Interviewer: What surface does this minibinder cover on its target, an SMI1/KNR4 family protein from Streptomyces? Here are the sequences.

Target: MDYSDFETLLEQVRSTHPFWFEGFEGWRASEGEIADVEANFRVVLPAAYRRFMTTVGGGGFGFLDIFPLGPRQGSVEDFQSVNGEPWWDANFVAFSPVGTGDLWGFMVENGVCLDQVTFLDHETRDVVSENQEFLEFLVSKALQP

Starting binder: SEEEEEIFKIIFEKILENLEDFGFDSDPEDAEKFLLKYRDFFIELAGKGISDEEIDQIAFLLALRYMRFIRRKRKQ

Co-folded model of the target and the binder:
Amino acid sequence: MDYSDFETLLEQVRSTHPFWFEGFEGWRASEGEIADVEANFRVVLPAAYRRFMTTVGGGGFGFLDIFPLGPRQGSVEDFQSVNGEPWWDANFVAFSPVGTGDLWGFMVENGVCLDQVTFLDHETRDVVSENQEFLEFLVSKALQP
Amino acid sequence: SEEEEEIFKIIFEKILENLEDFGFDSDPEDAEKFLLKYRDFFIELAGKGISDEEIDQIAFLLALRYMRFIRRKRKQ
Repeated sequence: MDYSDFETLLEQVRSTHPFWFEGFEGWRASEGEIADVEANFRVVLPAAYRRFMTTVGGGGFGFLDIFPLGPRQGSVEDFQSVNGEPWWDANFVAFSPVGTGDLWGFMVENGVCLDQVTFLDHETRDVVSENQEFLEFLVSKALQP
Repeated sequence: SEEEEEIFKIIFEKILENLEDFGFDSDPEDAEKFLLKYRDFFIELAGKGISDEEIDQIAFLLALRYMRFIRRKRKQ
């Protein structure tokens, strides 16, 4: 889906269901923070994810929780602390907690994040594709119950 | 008001139902404390006349937020 179409839909959903975004922090990333994260983790993040993080930001985004890219006042977890754990799999970067300890994220191949969102089971480390790219995933999981 | 407390109790009971449906072992007193930060929001909703569907959606959303909050606490 086109990012401008996503923005139009997001505006409609926020107008129709303001309580879904009650308390949404909107912790935006700067371009510098994006570059630092990509360098530190040696990855190229998906283009739509980078654009979302700079224009909308992390926090309680509808029915999802999106990690801010780094620590923020009031944040519980952030992209850097979660993906920086010593035992973390270098082939996966997480952007959102499921709520069970499991994670949604992007698989990484040769330093490049795949565009499809992947579920990671935190106990087994098994991965399952959600068969949706980032914006479509947000529409299906954040912008509806 | 009594109407405001009624809505709070309805939403709280539905949150506990959602947590049970997720298989999440919760402490009801702790969940109630978490919900107190949304009290002003519930007062606003009571004044507007809230539908059963909206109540269900709010309860589902807050159960998700509570589970995510507690996961952090338990990790510490």

Designer: It covers an aromatic patch, the target's Phe19, Trp20 and Phe63, and the neighbouring loops. The binder's third helix makes most of the contact, with help from the second. All structures and outcomes here are computed, not measured.

Interviewer: Would swapping the starting binder for the Gln57→Ala variant improve it?

Designer: Yes, a large predicted improvement. Both side chains rest against the target's Pro145 from the third helix, so the shorter one may simply fit more easily. This becomes the running best.

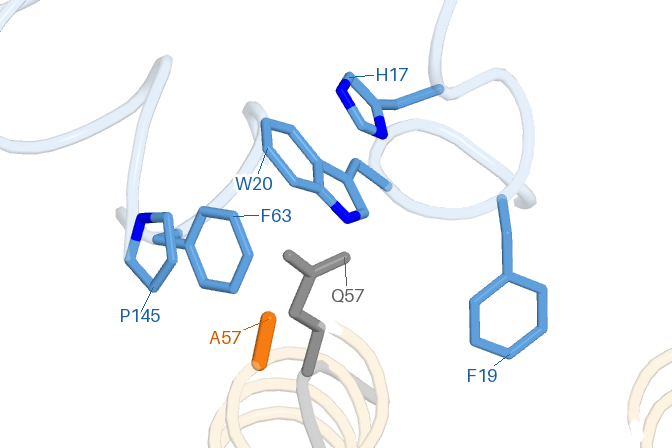
Gln57→Ala, with the old side chain gray, the new one orange, and target residues including Trp20 and Pro145 blue. Each close-up shows one of several predicted models, with close polar atoms joined by dashes; the text goes by what most predictions agree on, which may be fewer bonds.

Interviewer: Does binding get worse or better with Phe60→Leu?

Designer: Most likely neither, by prediction. Leucine keeps this third-helix position against the target's Phe63 and adds its Pro145, while binder Arg65 loses a hydrogen bond to the backbone of target Trp20. Phe60 stays.

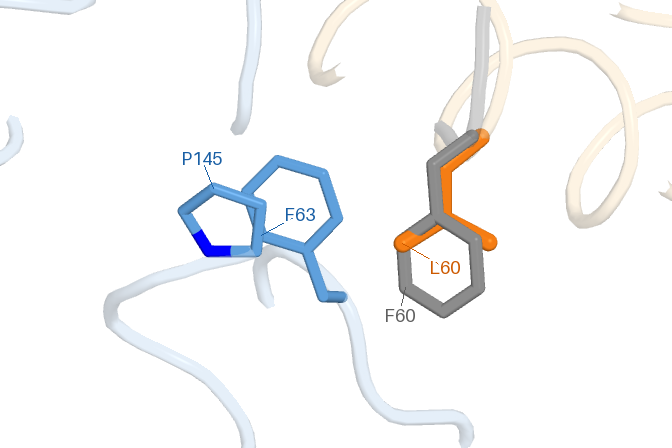
Phe60→Leu beside target Phe63 and Pro145.

Interviewer: If we swap in Met67→Gln, does the binder hold on any differently?

Designer: Yes, it is predicted to lose much of its hold. Methionine, on the third helix, only grazes target Gly99. Glutamine hydrogen-bonds to that residue's backbone, but binder Arg65 loses its salt bridge to target Glu22. The new bond may not repay the cost of taking an amide out of water.

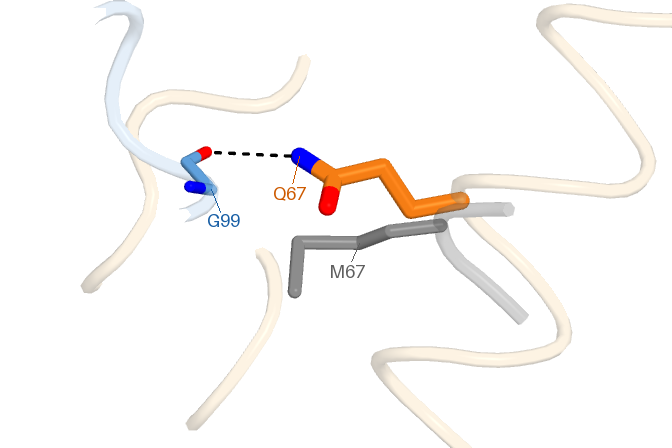
Met67→Gln beside target Gly99.

Interviewer: Would Leu45→Met improve on the running best?

Designer: No, the prediction is a lateral move. Neither side chain makes lasting contact with the target from this second-helix position in the current pose, so leucine stays.

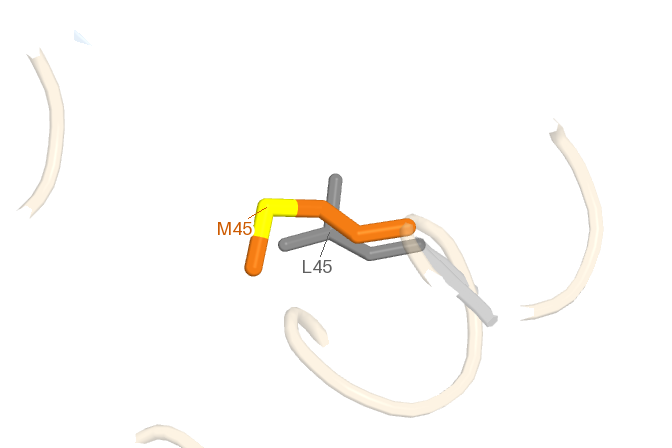
Leu45→Met, with no target residue near enough to draw.

Interviewer: Is binding worse or better with Arg65→Val?

Designer: Far worse, as modelled. From the third helix, arginine hydrogen-bonds to the backbone of target Phe19, Trp20 and Glu22 and pairs with that glutamate's charge. Valine's side chain can do neither, which may be why the variant cannot be placed reliably on the target.

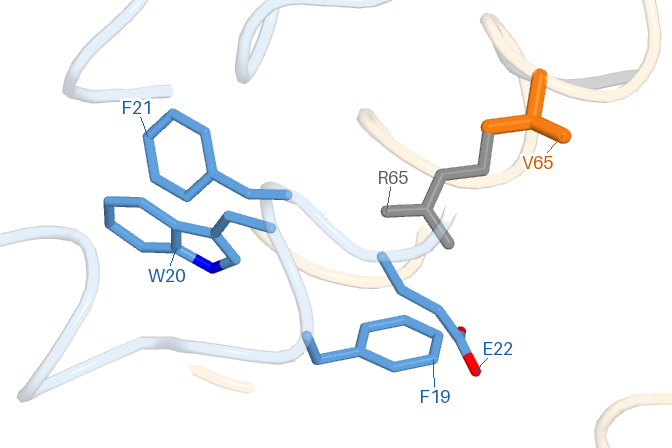
Arg65→Val laid onto the earlier design's pose, with target Phe19, Trp20, Phe21 and Glu22.

Interviewer: With Arg71→Glu, does the binder hold on any differently?

Designer: Not really; the expected hold is as before. This third-helix position gives up salt bridges to target Asp65 and Glu77 and merely brushes target Gly99 and Gly101. The pose shifts, and binder Arg65 and Arg72 lose salt bridges too, but binder Glu54 gains hydrogen bonds to target His17 and Trp20. Gains and losses may cancel, and the change is not kept.

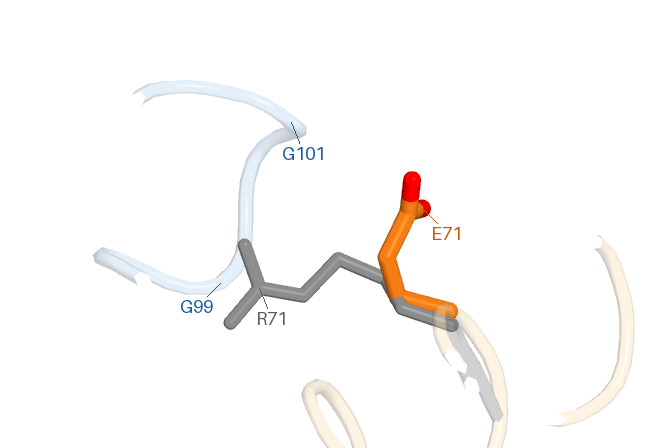
Arg71→Glu near target Gly99 and Gly101, with the old binder laid onto the new pose.

Interviewer: Would Arg68→Ser be an improvement?

Designer: No, a large predicted setback. Arginine reaches from the third helix to lie against target Asp65, and serine seems too short to do more than skim it. Binder Arg65 also loses its hydrogen bond to target Phe19 and its salt bridge to target Glu22.

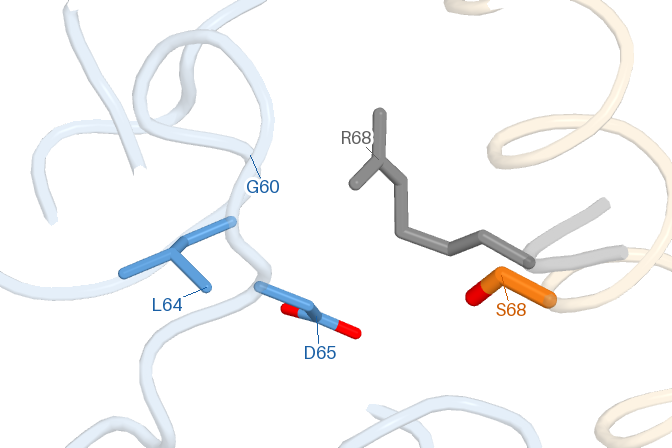
Arg68→Ser with target Gly60, Leu64 and Asp65.

Interviewer: Does Phe41→Ala make binding worse or better?

Designer: Better, the prediction says. Alanine, on the second helix, still meets target Phe19 and adds target Glu22. The pose shifts, bringing binder Phe42 and Leu45 onto that phenylalanine and binder Tyr38 onto the glutamate, although binder Arg65 and Arg72 lose salt bridges. Removing the ring probably lets the helix settle closer. Ala41 joins Ala57 in the running best.

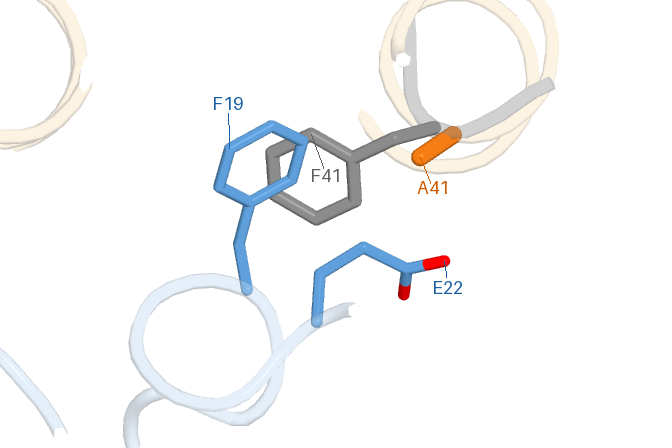
Phe41→Ala near target Phe19 and Glu22, with the old binder laid onto the new pose.

Interviewer: Does Glu54→His alter the hold?

Designer: Yes, the modelled hold drops sharply. Glutamate, on the third helix, hydrogen-bonds to target His17 and Trp20, whereas histidine makes only glancing contact with target Pro145. The binder shifts and its Phe60 leaves target Phe63 and Pro145, though its Arg68 gains a salt bridge to target Asp65. A carboxylate seems better suited to accepting bonds from both rings.

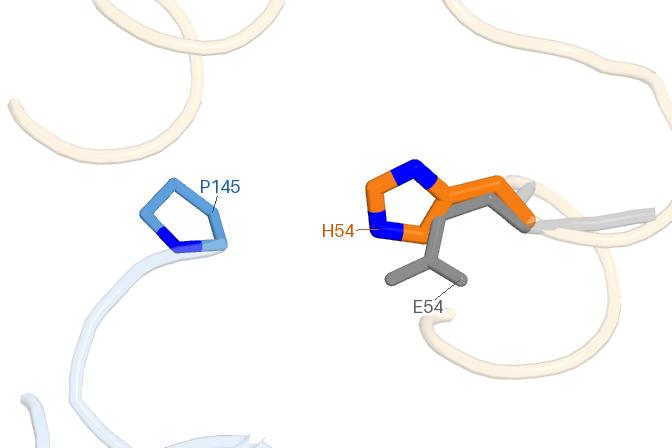
Glu54→His near target Pro145, with the old binder laid onto the new pose.

Interviewer: Would trading the running best for Leu62→Ala help?

Designer: No, it is a major setback in the predictions. This third-helix leucine presses on target Phe19, which alanine no longer steadily reaches. Binder Tyr38 and Ala41 also come away from target Glu22, so leucine may support the surrounding packing as well.

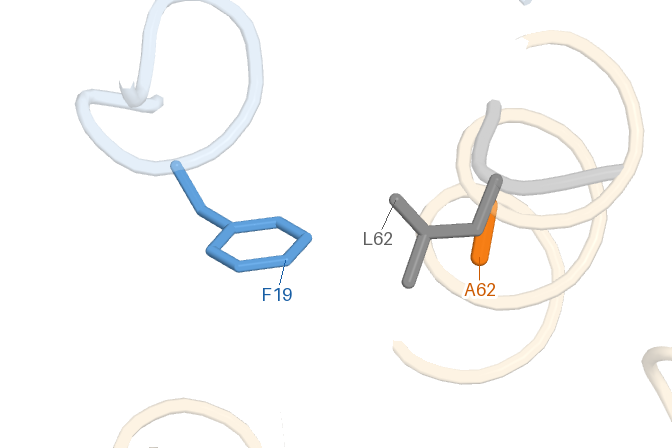
Leu62→Ala beside target Phe19.

Interviewer: Worse or better with Arg71→Tyr?

Designer: Binding is expected to be better. Arginine now lies along target Thr100 and Gly101 and hydrogen-bonds to the threonine's backbone. Tyrosine keeps the packing without that bond, and binder Gln76 gains contact with target Val76. A flat ring plausibly suits this glycine-rich loop. Tyr71 is carried forward.

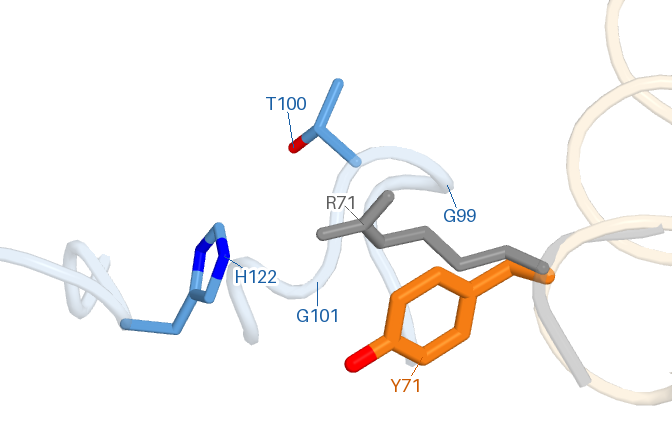
Arg71→Tyr with target Gly99, Thr100, Gly101 and His122.

Interviewer: If we swap in Ala41→Val, is the hold any different?

Designer: Yes, it is predicted to loosen. Valine keeps target Phe19 but loses target Glu22, and binder Tyr38, Phe42 and Leu45 lose the contacts that came with alanine. Like phenylalanine, it may be bulky enough to prop the second helix away.

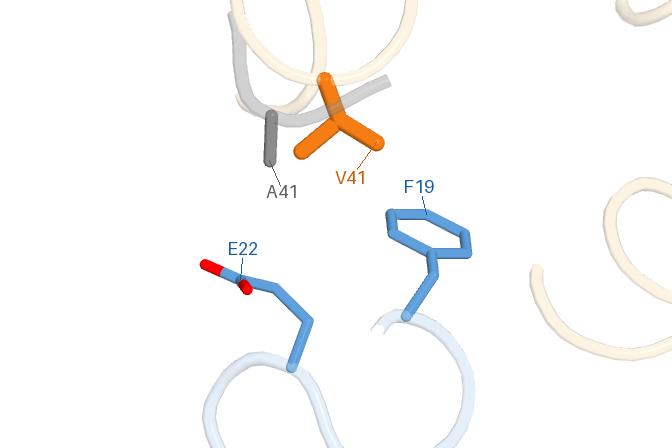
Ala41→Val beside target Phe19 and Glu22.

Interviewer: Would Ile58→Leu improve the binder?

Designer: No, a computed setback. Either isomer touches target Phe19 from the third helix, but with leucine here, binder Leu61 loses contact with that ring. The different branching may disturb how the neighbours fit together.

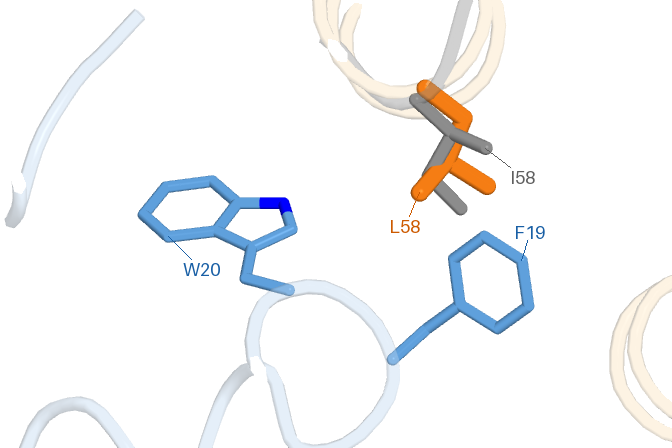
Ile58→Leu beside target Phe19 and Trp20.

Interviewer: Does binding get worse or better with Arg68→Gln?

Designer: Worse, by prediction. In the running best, arginine hydrogen-bonds to the backbone of target Phe63 and Val98 and leans on target Leu64. Glutamine only skims the target's Asp65, Pro97, Val98 and Gly99. Together with serine's result, this suggests the site needs arginine's reach and its several hydrogen-bond donors.

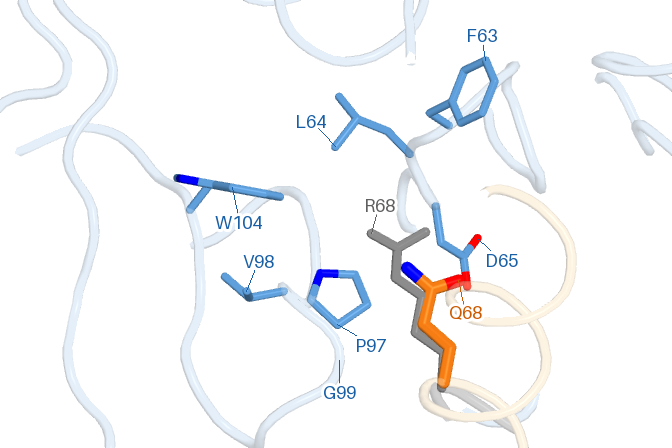
Arg68→Gln among target residues including Phe63, Leu64, Asp65 and Val98.

Interviewer: Does the Phe60→Tyr variant hold on any differently?

Designer: Not really; the modelled hold is about the same. Both rings sit against target Phe63 and Pro145, and the hydroxyl appears to add nothing. Phenylalanine stays.

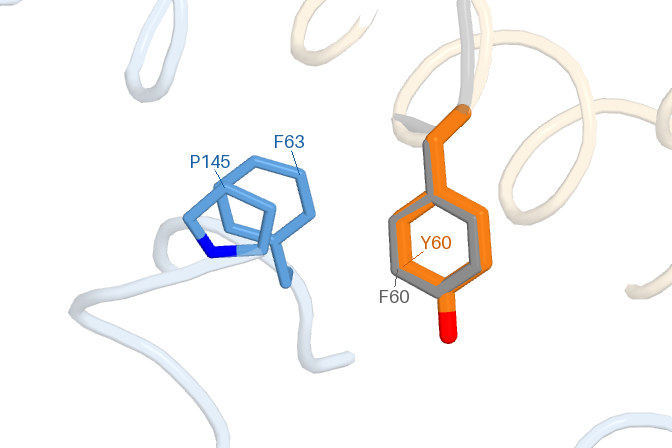
Phe60→Tyr beside target Phe63 and Pro145.

Interviewer: Would Ala57→Asn improve on the running best?

Designer: No, it is a predicted sideways step. Asparagine keeps target Pro145 but loses alanine's contact with target Trp20. Being shorter than the original glutamine, it may still fit. Alanine stays.

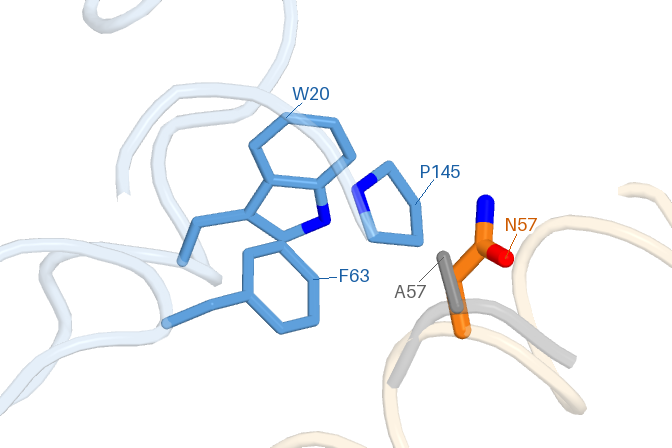
Ala57→Asn with target Trp20, Phe63 and Pro145.

Interviewer: Is binding worse or better with Arg72→Met?

Designer: It is expected to be worse. Methionine preserves this third-helix position's packing against target Val76 and Glu77, but cannot form arginine's salt bridge to target Asp65. The missing charge probably matters, though binder Met67 and Gln76 also lose contacts.

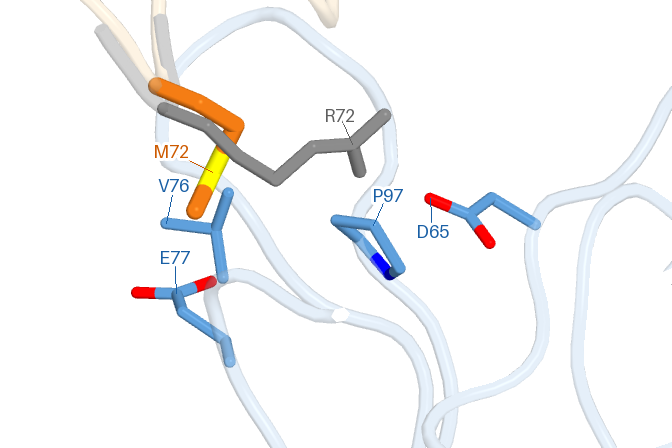
Arg72→Met with target Asp65, Val76, Glu77 and Pro97.

Interviewer: Which design is best overall?

Designer: The one carrying Gln57→Ala, Phe41→Ala and Arg71→Tyr. It is predicted to bind far better than the start, with a confidently modelled interface.

Final binder: SEEEEEIFKIIFEKILENLEDFGFDSDPEDAEKFLLKYRDAFIELAGKGISDEEIDAIAFLLALRYMRFIYRKRKQ

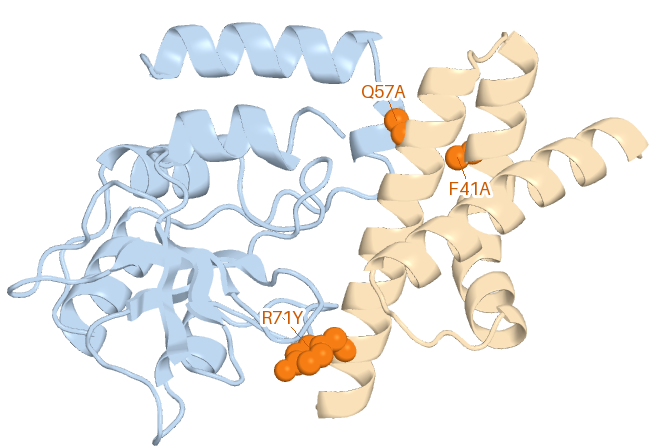
The final complex, with the target pale blue, the binder pale orange and the changed side chains as orange spheres.

Interviewer: What does this target want from a binder?

Designer: The predictions favor a close hydrophobic fit around target Phe19, supplied by binder Ile58, Leu61 and Leu62 along with Tyr38, Phe42 and Leu45. They favor alanine at binder position 41 and a short side chain at 57. Binder position 60, against target Phe63, accepts phenylalanine, leucine or tyrosine.

Around that core, they favor binder Glu54 for target His17 and Trp20, binder Arg65 and Arg68 for the target's backbone, binder Arg72 for target Asp65, and binder Tyr71 against the glycine-rich loop. On the binder, they argue against adding bulk at 41, glutamine at 57 or 67, altered branching at 58, trimming Leu62, and replacing Glu54 or those arginines with side chains that cannot make the same bonds.